Researcher: The target is a DUF6894 family protein from Acetobacteraceae.

Target sequence: MPRFFFDIDDGETQSTDEEGTELLDGEAASREATSVLPEIARNRRLGGNRRDLTCDVRNGGGQVIFTTSLSQVGRWLKQPLQEVS

Starting nanobody: QVQLQESGGGLVQAGGSLRLSCAASGSISRINVMGWYRQAPGKEREFVAGITRGGGTNYADSVKGRFTISRDNAKNTVYLQMNSLKPEDTAVYYCAVALVGLGLHLLPNPDLWDYWGQGTQVTVSS

Modeller: Every structure and outcome here comes from computational prediction, not laboratory measurement.

Researcher: Numbering each chain sequentially, is binder Asp114 to Glu favourable or unfavourable for binding?

Modeller: Favourable in the prediction, so it becomes the parent, the design to beat. This CDR3 residue keeps its salt bridge to target Arg44 and now also rests against target Ile40 and Asn43, probably thanks to its extra methylene. Binder Leu112 loses its packing with target Ser15.

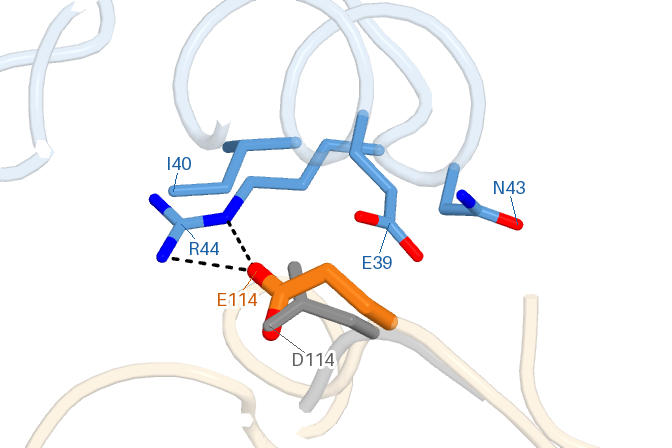
Asp114 (gray) to Glu (orange), with target Glu39, Ile40, Asn43 and Arg44 in blue. Here and below, any dashes link polar atoms that lie close in one sampled model; the text goes by what most predictions agree on, which may be fewer bonds.

Researcher: Is Leu102 to Thr in CDR3 an upgrade?

Modeller: No, a large predicted downgrade, with no reliable binding pose. The leucine only grazes target Ser15 and Thr16, so its contacts don't explain the loss.

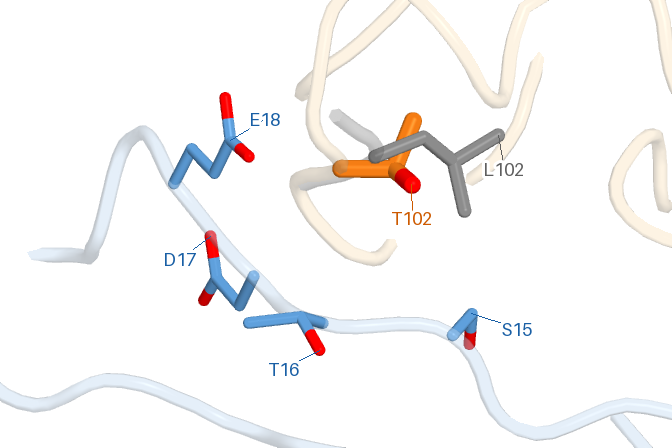
Leu102 to Thr, overlaid on the parent's pose near target Ser15 and Thr16.

Researcher: Is Gly101 to Asn in CDR3 worth pursuing?

Modeller: Yes, it is predicted to bind better and becomes the parent. Glycine only brushes target Thr16 and Asp17, whereas asparagine packs against Asp17 and hydrogen-bonds to it. That apparently outweighs a lost backbone hydrogen bond between binder Gly103 and target Thr16.

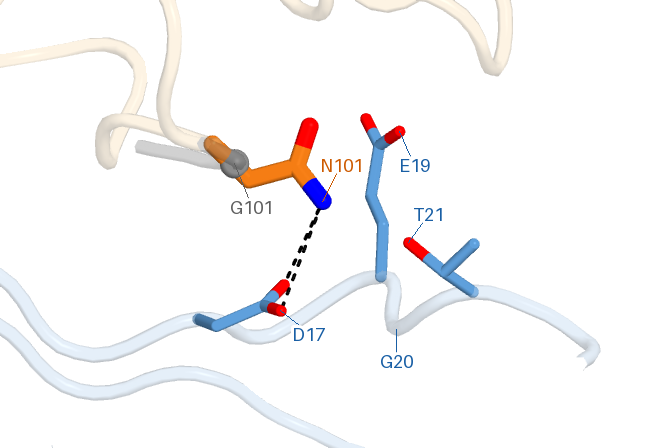
Gly101 to Asn, with target Asp17 and Glu19.

Researcher: How does Asn32 to Met, with Val100 to Trp and Asn101 to Lys, fare against the parent?

Modeller: It fares far worse in the prediction and cannot be placed confidently. In the parent, CDR1's Asn32 grazes target Thr21, CDR3's Val100 rests on target Ile8, and Asn101 bonds to target Asp17. Tryptophan may crowd the interface, but no single change can be blamed.

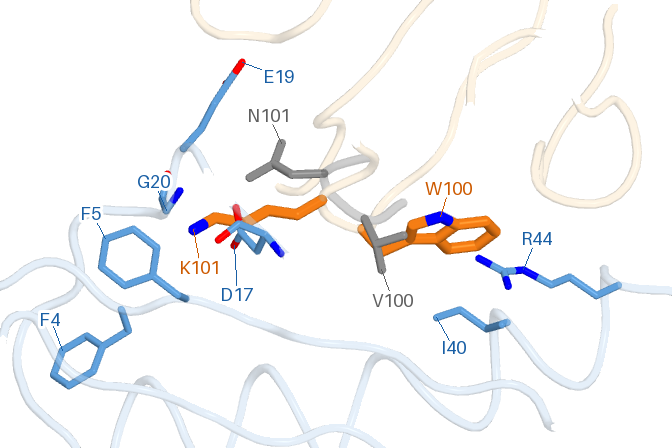
Asn101 to Lys and Val100 to Trp, overlaid on the parent's pose near target Asp17 and Ile40.

Researcher: Any binding penalty from combining Arg30 to Val, Thr52 to Glu and Asn101 to Arg?

Modeller: Yes, a large predicted penalty. In CDR1, Val30 still touches target Glu32 but forfeits the salt bridges to Glu32 and Glu39. In CDR2, Glu52 replaces a hydrogen bond to target Glu19 with a nearby like charge. These costs seem to outweigh Arg101's new salt bridges to target Asp17 and Glu19.

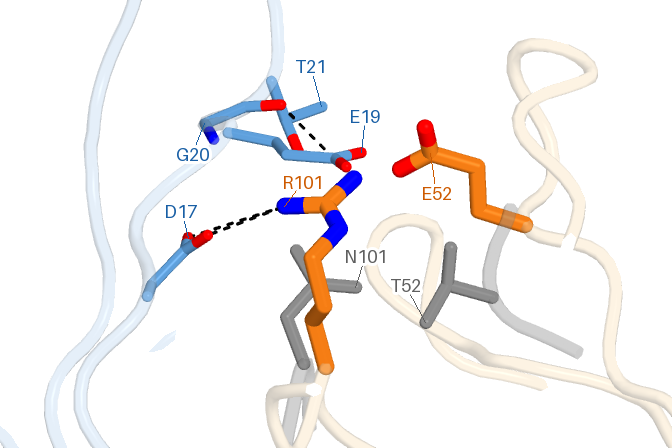
Asn101 to Arg and Thr52 to Glu, with target Asp17, Glu19 and Gly20.

Researcher: Is Val100 to Ala alone favourable or unfavourable?

Modeller: Strongly unfavourable as modelled, leaving the pose uncertain. Losing two methyl groups plausibly removes packing against target Ile8 that this particular parent relies on.

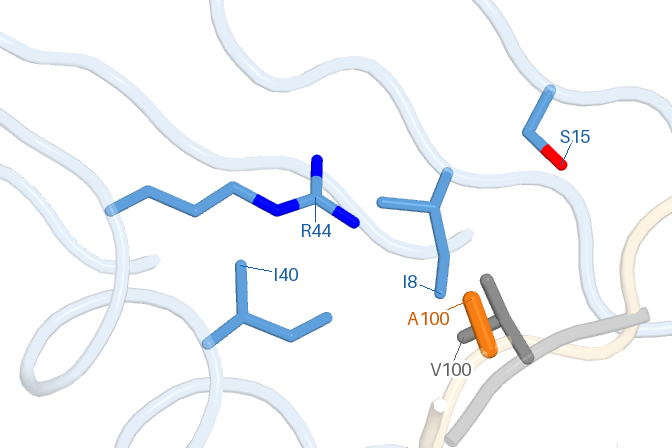
Val100 to Ala, with target Ile8, Ser15, Ile40 and Arg44.

Researcher: Is Asn32 to Asp an upgrade?

Modeller: No, a steep computed downgrade, without a dependable pose. The asparagine's faint contact with target Thr21 doesn't account for it, though an acid might be repelled by target Glu19.

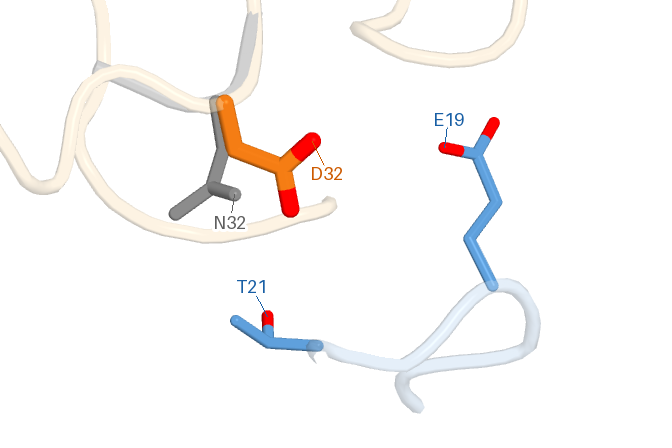
Asn32 to Asp, overlaid on the parent's pose near target Glu19 and Thr21.

Researcher: Is Asn101 to Tyr worth pursuing?

Modeller: No, it is expected to bind far worse, and no convincing complex emerges. The ring may not fit where the compact amide hydrogen-bonds to target Asp17.

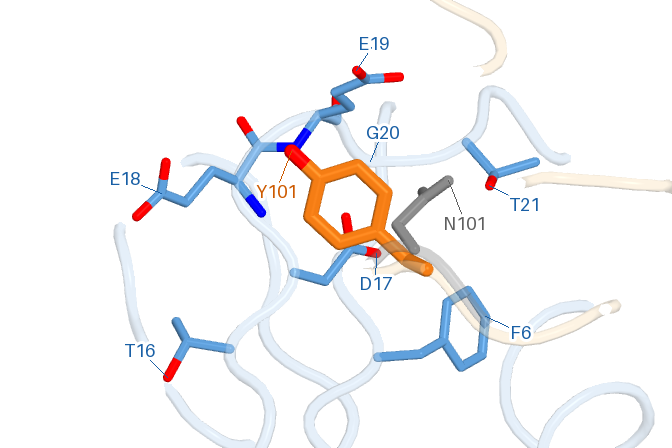
Asn101 to Tyr, overlaid on the parent's pose near target Asp17 and Glu19.

Researcher: How do Leu106 to Trp, Leu112 to Ile and Tyr115 to Glu, all in CDR3, fare together?

Modeller: Far worse in the prediction, with the pose unresolved. The parent's Leu106 and Leu112 lie against target Ser15 and Thr13 respectively, while its Tyr115 hydrogen-bonds to target Glu39. Added bulk or an acid facing Glu39 could hurt, but the effects aren't separable.

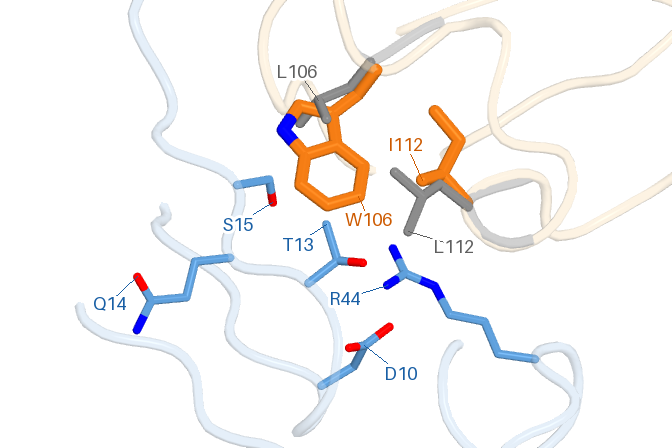
Leu106 to Trp and Leu112 to Ile, overlaid on the parent's pose near target Thr13 and Ser15.

Researcher: Any binding penalty from Tyr115 to Arg?

Modeller: None predicted, and no bonus either, so tyrosine stays. A salt bridge to target Glu39 replaces the hydrogen bond to it and the packing against Glu39 and Asn43. Elsewhere, binder Val100 gains contact with target Val36 and Ile40, while binder Gln1 loses its backbone bond to Glu39. The trades appear to cancel.

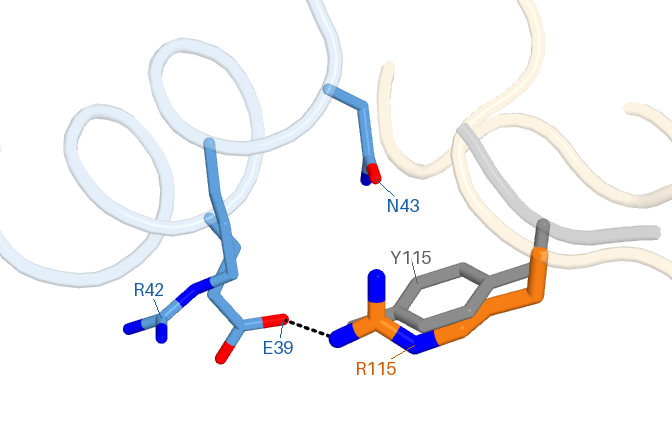
Tyr115 to Arg, with target Glu39, Arg42 and Asn43.

Researcher: Is Val100 to Asp favourable or unfavourable?

Modeller: Very unfavourable in the model, which finds no trustworthy placement. Putting a charge where valine meets the target's nonpolar Ile8 probably makes shedding water costly.

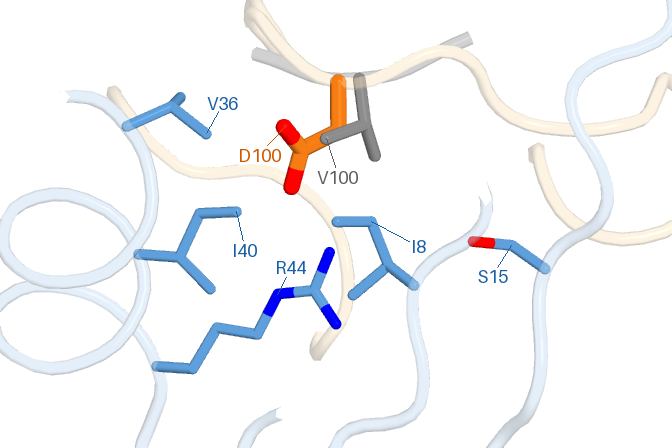
Val100 to Asp, overlaid on the parent's pose near target Ile8, Val36 and Ile40.

Researcher: Is Arg30 to Ser an upgrade?

Modeller: No, a major predicted downgrade, with the pose in doubt. Arginine forms salt bridges with target Glu32 and Glu39 and hydrogen-bonds to target Ser35. A short, neutral serine presumably cannot hold that acidic surface as well.

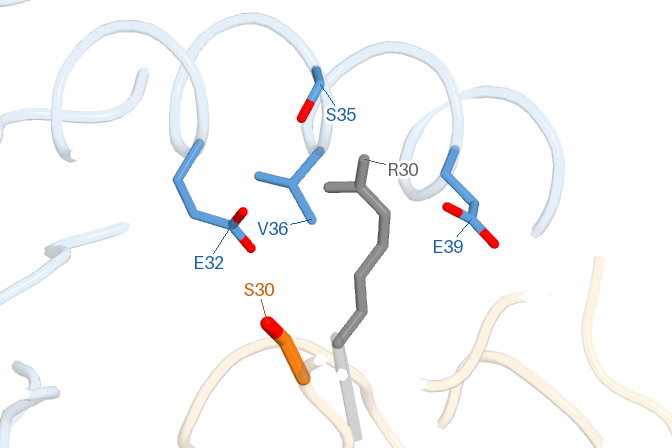
Arg30 to Ser, overlaid on the parent's pose near target Glu32, Ser35 and Glu39.

Researcher: Is the variant with Thr52 to His, Leu112 to Trp and Glu114 to Asp worth pursuing?

Modeller: No, it is predicted to bind worse. Trp112 extends beyond target Thr13 to Ile8, Asp10, Ser15 and Arg44. However, His52 loses the hydrogen bond to target Glu19, and Asp114 gives up its packing and its salt bridge to target Arg44. The broader contact apparently fails to compensate.

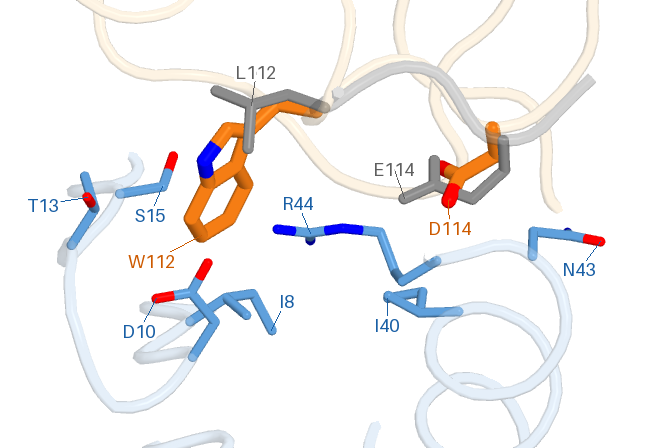
Leu112 to Trp and Glu114 to Asp, with target Ile8, Thr13 and Arg44.

Researcher: How does Ile31 to Leu, with Gly54 to Ser and Val100 to Ala, fare?

Modeller: It fares better in the prediction and becomes the parent. In CDR2, Ser54 keeps the backbone hydrogen bond to target Glu19 and adds one through its hydroxyl. Neither residue at CDR1 position 31 contacts the target steadily. Ala100 only skims target Ile8, while binder Leu99 gains packing against target Ile40 and binder Tyr115 loses it against target Glu39. Since Ala100 alone does so poorly, one or both companions seem to compensate, but neither is tested separately.

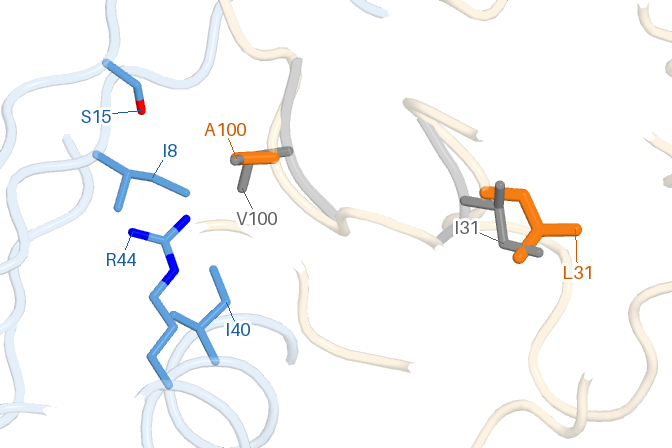
Val100 to Ala and Ile31 to Leu, with target Ile8 and Ile40.

Researcher: Any binding penalty from Arg30 to Ser in this parent?

Modeller: Yes, a heavy predicted penalty. Serine hydrogen-bonds to target Glu32 in place of the salt bridge, suggesting that charge or reach matters. Binder Leu31 now meets target Thr21, but binder Ser54 loses its backbone bond to target Glu19.

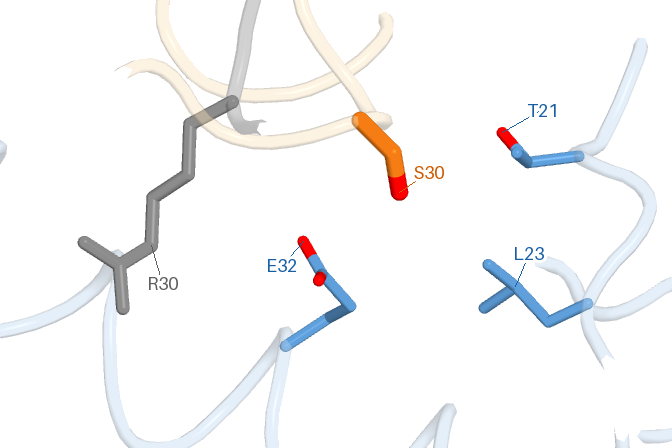
Arg30 to Ser, with the parent overlaid on the variant's pose near target Thr21 and Glu32.

Researcher: Are Leu102 to Phe, Leu112 to Phe and Tyr115 to Arg together favourable or unfavourable?

Modeller: Strongly unfavourable as computed, with no credible pose. The parent's Leu102 grazes target Ser15 and Arg44, its Leu112 lies against target Thr13 and Arg44, and its Tyr115 against target Asn43. Arg115 alone looks neutral in an earlier parent, so the rings are plausible, unproven causes.

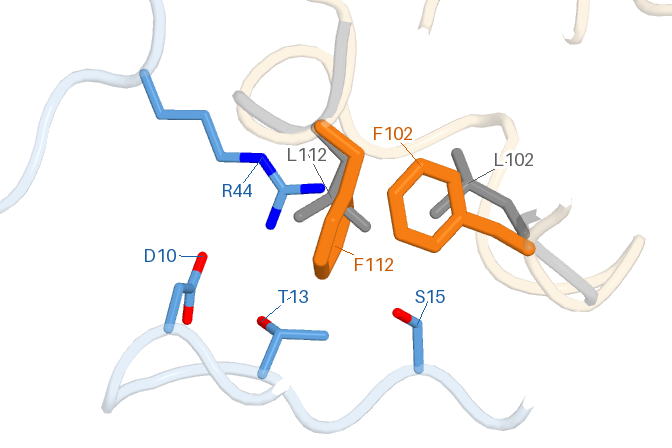
Leu112 to Phe and Leu102 to Phe, overlaid on the parent's pose near target Thr13, Ser15 and Arg44.

Researcher: Which design is best overall?

Modeller: The one carrying Ile31 to Leu, Gly54 to Ser, Val100 to Ala, Gly101 to Asn and Asp114 to Glu. It is predicted to bind far better than the start, with moderate confidence in its interface.

Final sequence: QVQLQESGGGLVQAGGSLRLSCAASGSISRLNVMGWYRQAPGKEREFVAGITRSGGTNYADSVKGRFTISRDNAKNTVYLQMNSLKPEDTAVYYCAVALANLGLHLLPNPDLWEYWGQGTQVTVSS

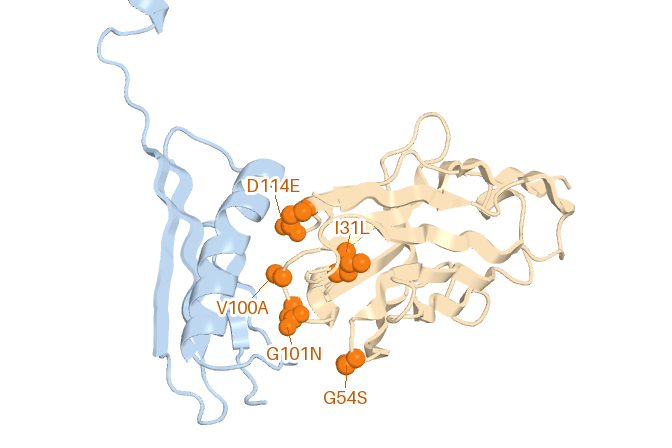
The final complex, with the target pale blue, the binder pale orange and changed side chains as orange spheres.

Researcher: What does this target want from a binder?

Modeller: The predictions favour matching the target's acids with binder Arg30 at Glu32, small hydroxyl residues at 52 and 54 beside Glu19, and a compact amide at 101 against Asp17. They favour glutamate at binder 114, long enough to pair with target Arg44 while packing against Ile40 and Asn43. Binder Leu99 covers the target helix at Val36, Glu39 and Ile40, while binder Leu106 and Leu112 cover the strand around target Thr13. Position 115 accepts tyrosine or, in the one isolated test, arginine.

They argue against shortening Arg30, placing acids at 32, 100 and probably 52, adding bulk at 101, or replacing Leu102 despite its faint contacts. Position 100 does best small and nonpolar, with alanine succeeding only alongside Leu31 and Ser54.